Biochemist: The target is a DUF2116 family Zn-ribbon domain-containing protein: MQTLVEKRCRECNKKLIGRADKKFCSDQCRTSFNNKLNSDENNYVRNVNNILRRNRRILKELNKTGKSKVSRERLNEKGFDFLYHTSSYKTKEGSLYYYCYEQGYLPVENNYYLLVVRKEYP

The starting minibinder is: SRRRRLLARLDFRALADAAPAELERAARVLERRYGVPDALELLRELRELYRGVSASHARDHFAVQLRFNRGLSEERVEAIFRDAAQ

Modelled complex:
């Protein structure tokens, strides 16, 4: 009694011959498929990390004193990306701080932001 | 109480109008009773920073400064604001 299932290599799409659980025609195709999958996932993570690093650098440059006030326009001019932060903190009064690592920003009146630095001690 | 009145200068709408001696007295309370290091320098810088900022946003920013840049516990920060309010 024989069970034949037409399956194709996930990388090259050639017809597979053999056991029903076979997924790749060769180790080369298996390695190539897995490398592409890992590369796409790593690229996505790397891109978000780069945005966060850029945001952090912008905040640090604008906040040399640790307690600066900047306009939203100035952040935009520097290329700040408001979609990305590492964390947020909600105060008891309902204000919401955003942080790119240790560099924080609080939206305040008239499209300004108060900048803060939280020290993280080991 | 007297401590409460001195801390009332942490109503950040009034900070810009505080006389130098009033800032100095509030800073001494912050330093001696609440352990805020370099409180006078901080208050002088913050009065300029908070121009045009609502009292609630200024208070929130000050709380973050106290917790993360001056090393106060959350409980001590809450005590400062509780005493300043009443």
């Amino acid at each position: 009694m024989q069970t034949l299932v037409e399956k194709r290599c996930r990388e090259c799409n050639k017809k597979l011959i053999g056991r029903a659980d076979k997924k790749f025609c060769s180790d080369q195709c298996r390695t190539s498929f897995n490398n592409k999958l890992n590369s796409d996932e790593n690229n996505y993570v790397r891109n978000v990390n780069n945005i966060l690093r850029r945001n952090r650098r912008i905040l640090k440059e604008l906040n040399k004193t640790g307690k600066s006030k900047v306009s939203r326009e100035r952040l935009n001019e520097k290329g700040f990306d408001f979609l990305y932060h590492t964390s947020s903190y909600k105060t008891k009064e309902g204000s919401l701080y955003y942080y790119c690592y240790e560099q924080g920003y609080l939206p305040v009146e008239n499209n300004y932001y108060l900048l803060v630095v939280r020290k993280e001690y080991p | 109480s007297r401590r409460r009145r001195l801390l009332a200068r942490l109503d950040f709408r009034a900070l810009a109008d505080a006389a130098p001696a009033e800032l100095e007295r509030a800073a001494r309370v912050l330093e001696r009773r609440y352990g805020v290091p370099d409180a006078l320098e901080l208050l002088r810088e913050l009065r300029e920073l908070y121009r045009g900022v609502s009292a609630s946003h200024a208070r929130d920013h000050f709380a973050v400064q106290l917790r993360f840049n001056r090393g106060l516990s959350e409980e001590r920060v809450e005590a400062i604001f509780r005493d300043a309010a009443q």

All structures and binding effects here are computed, not measured.

Is the binder variant p.Asp60Ser, p.Ala63Arg, p.Arg67Lys predicted to be neutral?

Structural biologist: No, beneficial, so it becomes the parent for further changes. In helix 4, Ser60 keeps hydrogen bonds to target Thr91 and Ser95 while shedding a negative charge near target Glu93. Arg63 forms a salt bridge with that glutamate, where alanine had no steady contact. Position 67 still only grazes the target. Better charge matching may explain the gain.

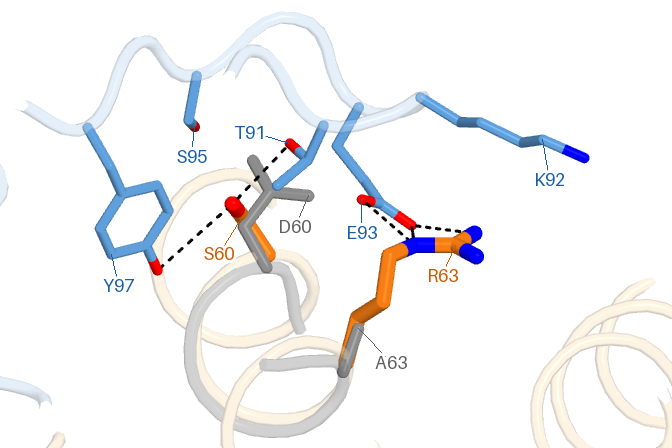
Changes p.Asp60Ser and p.Ala63Arg, old side chains gray and new orange, with target Thr91, Glu93 and Ser95 in blue. Here and below, any dashes link polar atoms that lie close in one sampled model; a bond that most other predictions lack is treated as absent in the text.

Biochemist: Does p.Ser56Arg with p.Phe68His bind more tightly or loosely in the model?

Structural biologist: About as well, so the parent stays. Binder Arg56 rests against target Glu93, and His68 adds hydrogen bonds to target Tyr99 and Lys119. However, binder Leu42 and Glu45 lose target Lys67, perhaps cancelling those gains.

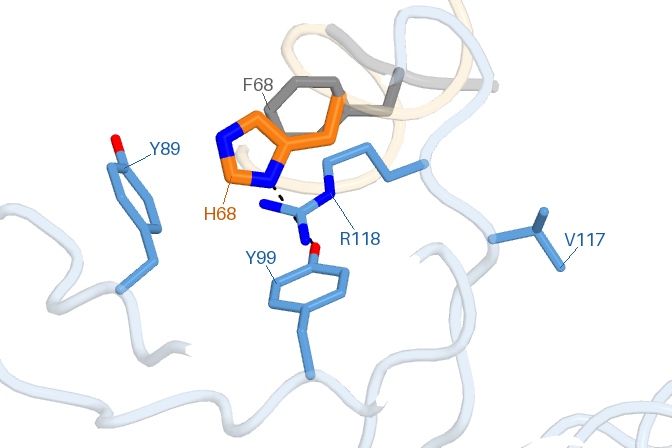
Change p.Phe68His near target Tyr89, Tyr99 and Arg118.

Biochemist: Would p.Val53Ala with p.Phe68Tyr hurt the predicted grip?

Structural biologist: Yes, severely, and no reliable bound arrangement emerges. In the parent, loop residue Val53 meets target Val108, and Phe68 meets target Arg118. Alanine may sacrifice hydrophobic contact, or tyrosine's hydroxyl may fit poorly.

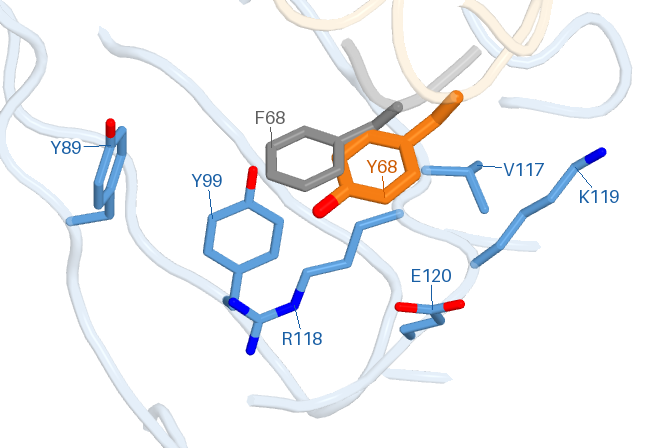
Change p.Phe68Tyr near target Tyr89, Tyr99 and Arg118.

Biochemist: Are p.Glu45Ser, p.Arg51Val and p.Gly52Lys neutral together?

Structural biologist: No, they are predicted to be very detrimental. Binder Ser45 loses glutamate's salt bridge to target Lys67, although binder Glu48 supplies another. Backbone hydrogen bonding to target Lys69 shifts from binder positions 49 and 51 to Lys52, suggesting that the loop sits less favorably.

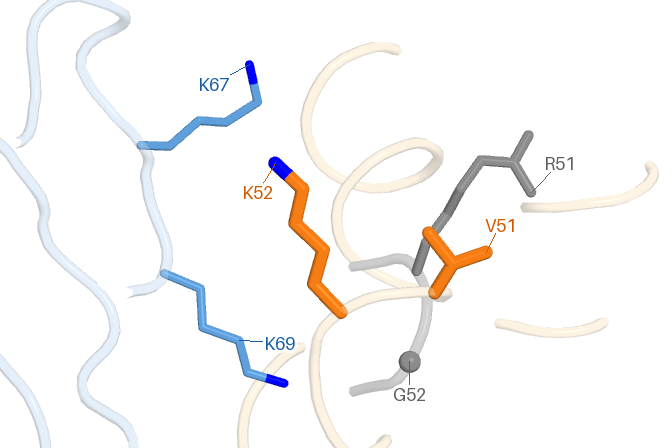
Changes p.Gly52Lys and p.Arg51Val near target Lys67 and Lys69, with the old binder superimposed on the new pose.

Biochemist: Is modelled binding tighter or looser with p.Glu45Gln, p.Arg63Gln and p.Asn69Gln?

Structural biologist: Looser. Binder positions 45 and 63 give up their salt bridges to target Lys67 and Glu93. Gln63 and Gln69 gain hydrogen bonds, and salt bridges form elsewhere, but these apparently fail to compensate.

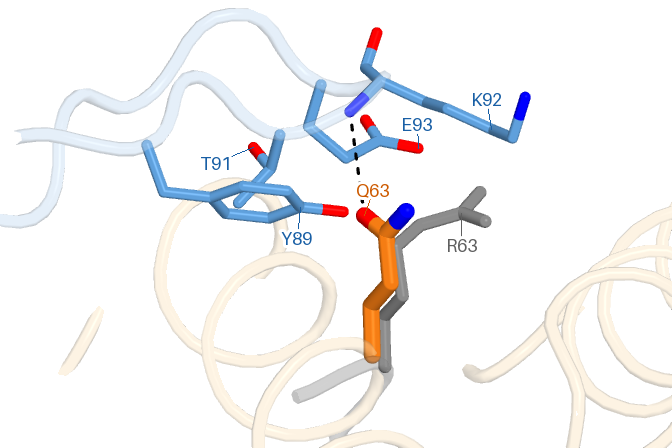
Change p.Arg63Gln beside target Thr91, Lys92 and Glu93.

Biochemist: Would p.Ser56Arg with p.Gln65Leu weaken the computed hold?

Structural biologist: No, it improves it, and this becomes the parent. Binder Arg56 hydrogen-bonds to target Ser95, which serine only brushed. Leu65 lies against target Lys67 as glutamine did, possibly suiting lysine's hydrocarbon stem better. Arg56 also appears in the earlier neutral variant, so neither change earns sole credit.

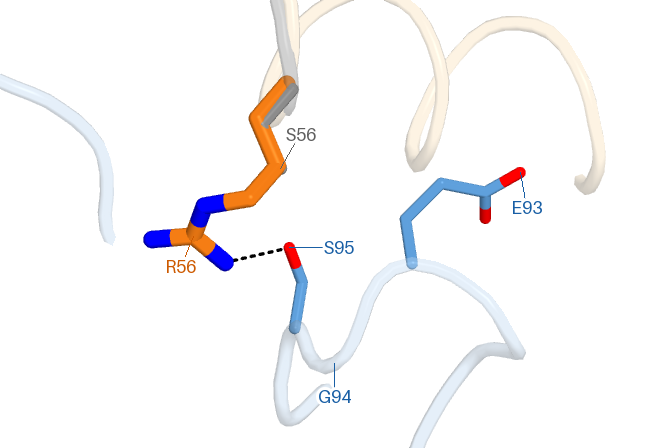
Change p.Ser56Arg beside target Glu93, Gly94 and Ser95.

Biochemist: Is combining p.Arg51Val, p.Arg56Tyr and p.Leu65Ile neutral?

Structural biologist: No, predicted binding is far worse, with no dependable placement to explain why. The parent uses these positions to contact target Lys69, Ser95 and Lys67, respectively. Isoleucine's branching suits helices less than leucine's, but any of the changes could be responsible.

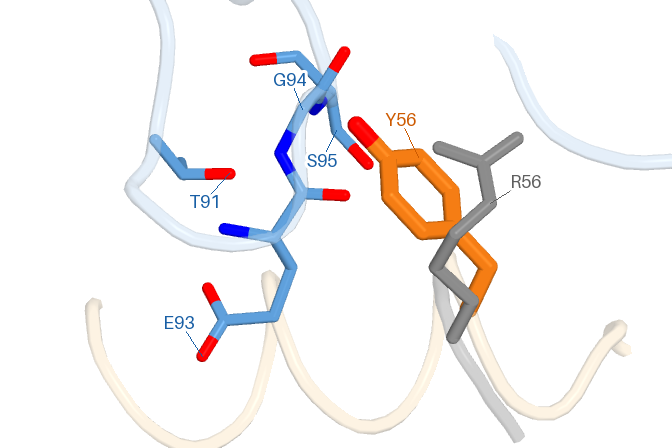
Change p.Arg56Tyr, overlaid on the parent's pose, near target Glu93 and Ser95.

Biochemist: Should we expect tighter or looser binding from p.Ser54Lys with p.His57Trp?

Structural biologist: Much looser, and the modelled complex is uncertain. The parent's Ser54 and His57 both hydrogen-bond to target Glu109. Lysine offers a complementary charge, but these larger side chains may not fit the space.

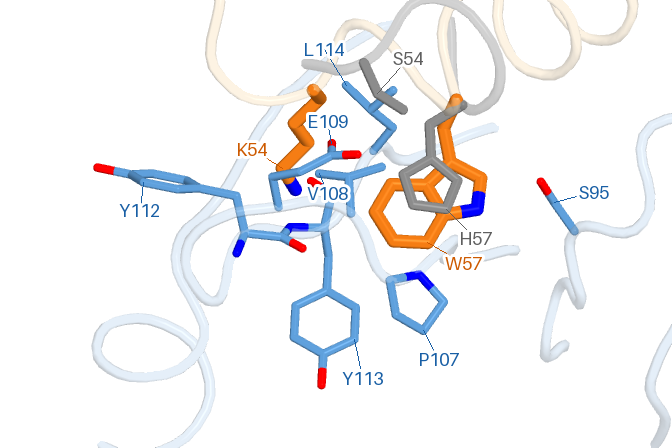
Changes p.His57Trp and p.Ser54Lys, overlaid on the parent's pose, near target Val108 and Glu109.

Biochemist: Would p.Ser60Asp with p.Leu65His hurt?

Structural biologist: Yes, predicted binding weakens. Binder Asp60 keeps the hydrogen bonds to target Thr91 and Ser95 but returns a negative charge beside target Glu93. His65 only skims target Lys67, where leucine nestled. Repulsion and poorer packing may both contribute.

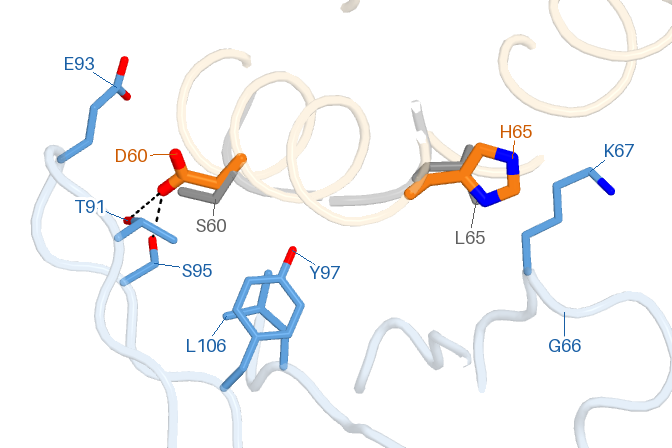
Changes p.Ser60Asp and p.Leu65His with target Lys67, Thr91, Glu93 and Ser95.

Biochemist: Is the p.Leu42Val, p.Leu65Lys, p.Glu78Lys variant neutral?

Structural biologist: No, it is computed to be strongly detrimental, with no trustworthy pose. Both parent leucines touch target Lys67, and Glu78 in helix 5 pairs with target Lys92. The new lysines would plausibly face like charges.

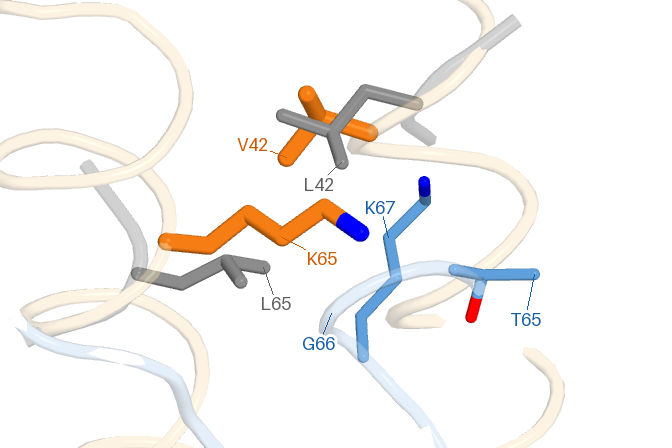
Changes p.Leu65Lys and p.Leu42Val, overlaid on the parent's pose, near target Lys67.

Biochemist: Do p.Leu49Glu, p.His57Asp and p.Arg63Ala tighten or loosen predicted binding?

Structural biologist: They loosen it. Binder Glu49 retains target Lys69 but loses leucine's contacts with target Lys67, Ser68 and Leu114. Asp57 puts a like charge near target Glu109, where histidine made a hydrogen bond, and Ala63 forfeits the bridge to target Glu93. Each could cost something.

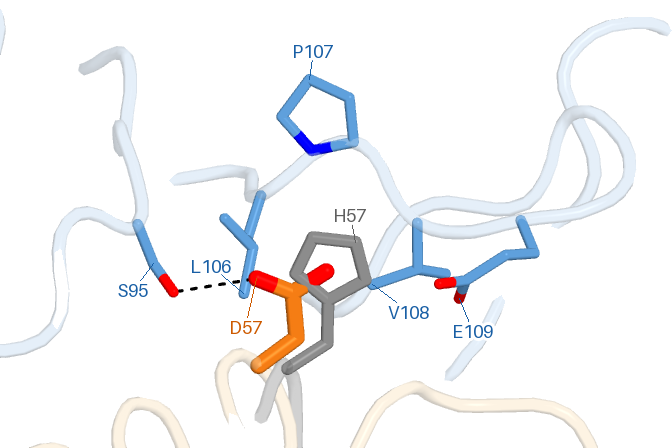
Change p.His57Asp near target Ser95, Leu106, Val108 and Glu109.

Biochemist: Would p.Leu49Glu, p.Val64Ser and p.Phe68Glu damage the modelled grip?

Structural biologist: Yes, greatly, leaving no convincing complex. The parent's Leu49 covers target Leu114, Val64 meets target Tyr97 and Val116, and Phe68 lies against target Arg118 and Glu120. Polar replacements probably strip away much of that packing.

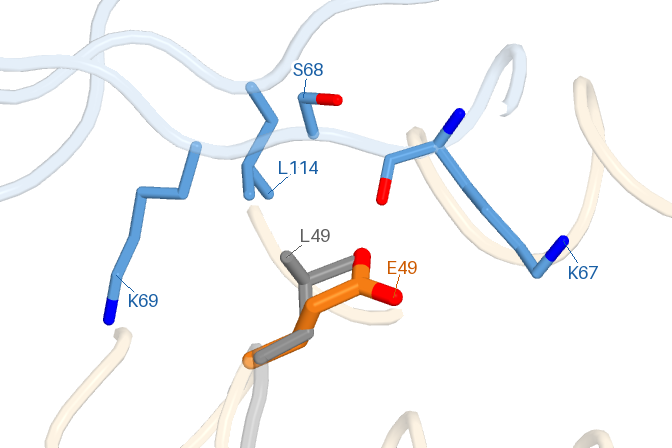
Change p.Leu49Glu, overlaid on the parent's pose, near target Lys67, Lys69 and Leu114.

Biochemist: Are p.Arg5Asn, p.Phe68His and p.Leu72Val neutral together?

Structural biologist: No, they are predicted to help, giving a new parent. Binder His68 keeps phenylalanine's contacts and adds a hydrogen bond to the backbone of target Lys119. Binder loop positions 5 and 72 make no steady contact before or after. That suggests histidine matters, though it is not isolated, and its earlier variant shows no gain.

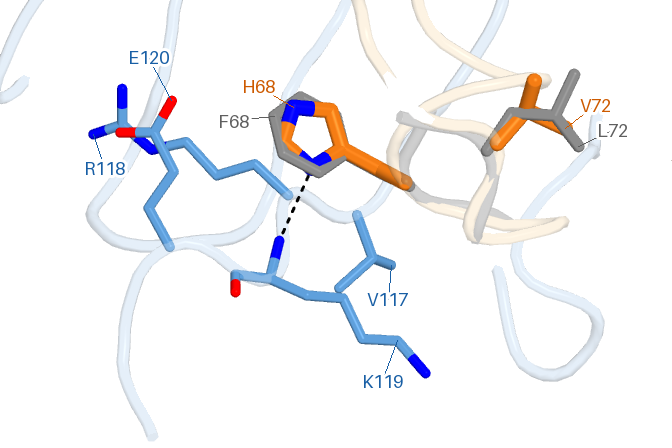
Changes p.Phe68His and p.Leu72Val with target Arg118, Lys119 and Glu120.

Biochemist: Is computed binding tighter or looser with p.Glu45Leu, p.Leu49Ile and p.Ser54Gln?

Structural biologist: Far looser, and the binder sits differently. Its Leu45 meets target Leu114 and Val116 instead of Lys67, Ile49 retains only target Leu114, and Gln54 bonds to target Ser95 instead of Glu109. The original polar contacts may help set the orientation.

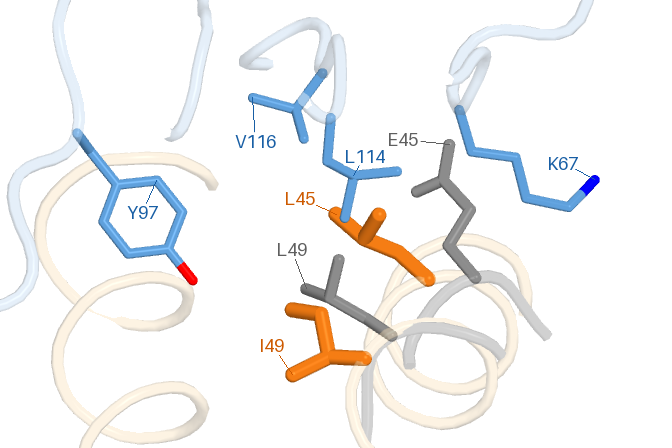
Changes p.Leu49Ile and p.Glu45Leu near target Lys67, Leu114 and Val116, with the old binder superimposed on the new pose.

Biochemist: Would p.Arg59Ile with p.Asn69Thr hurt?

Structural biologist: Yes, predicted binding drops sharply. Local contacts hardly explain it: binder position 59 still touches target Glu93, and 69 remains marginal. Elsewhere, helix 3 loses packing and its salt bridge with target Lys67, suggesting an indirect effect.

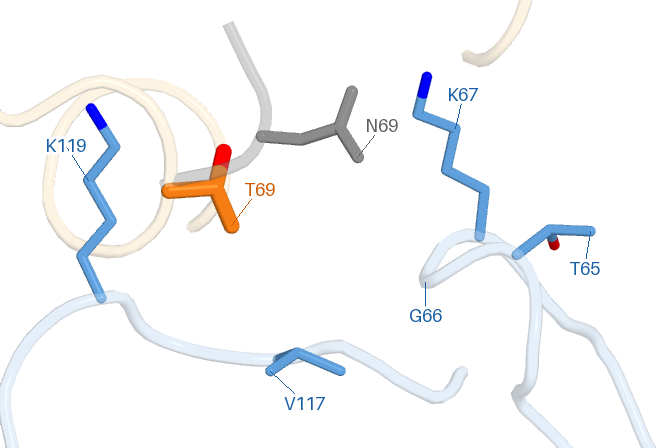
Change p.Asn69Thr near target Lys67, Val117 and Lys119.

Biochemist: Is p.Leu42Tyr with p.Glu45Gln neutral?

Structural biologist: No, it is detrimental in the prediction. Both binder residues still touch target Lys67, but Gln45 trades a salt bridge for a hydrogen bond, and binder Leu49 loses that lysine. Charge pairing seems preferable here.

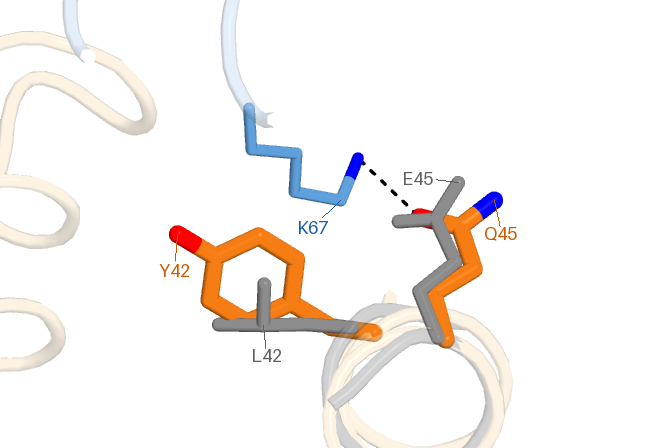
Changes p.Glu45Gln and p.Leu42Tyr around target Lys67.

Biochemist: Which design comes out best?

Structural biologist: The one carrying p.Arg5Asn, p.Ser56Arg, p.Asp60Ser, p.Ala63Arg, p.Gln65Leu, p.Arg67Lys, p.Phe68His and p.Leu72Val. It is predicted to bind far better than the start, with a confidently modelled interface.

Its sequence is: SRRRNLLARLDFRALADAAPAELERAARVLERRYGVPDALELLRELRELYRGVSARHARSHFRVLLKHNRGVSEERVEAIFRDAAQ

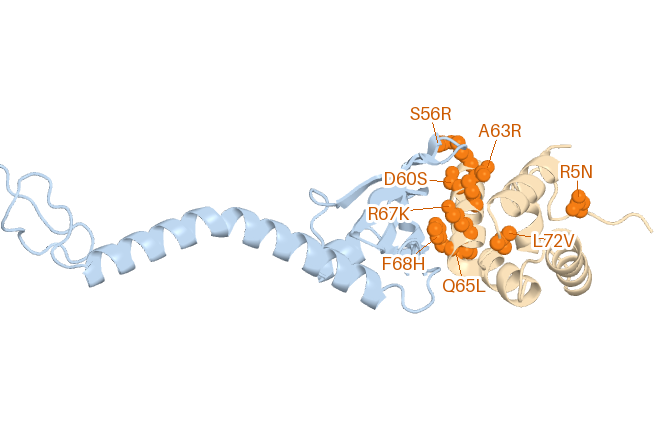
The final complex, target pale blue and binder pale orange, with side chains differing from the start as orange spheres.

Biochemist: What does this target want from a binder?

Structural biologist: The changes come in groups, so individual preferences are inferred. The predictions favor hydrophobic binder residues Leu49, Val53 and Val64 against target Leu114, Val108 and Val116, with binder Leu42 and Leu65 around target Lys67. They favor complementary charges: binder Glu45, Arg63 and Glu78 opposite target Lys67, Glu93 and Lys92.

They also favor hydrogen bonds from binder Ser54 and His57 to target Glu109, from Arg56 and a small, uncharged Ser60 to target Ser95, and from His68 to the target's backbone. They argue against removing Glu45's charge, making the hydrophobic contacts polar, enlarging binder positions 54 and 57, or adding like charges beside target Lys67, Glu93 and Glu109.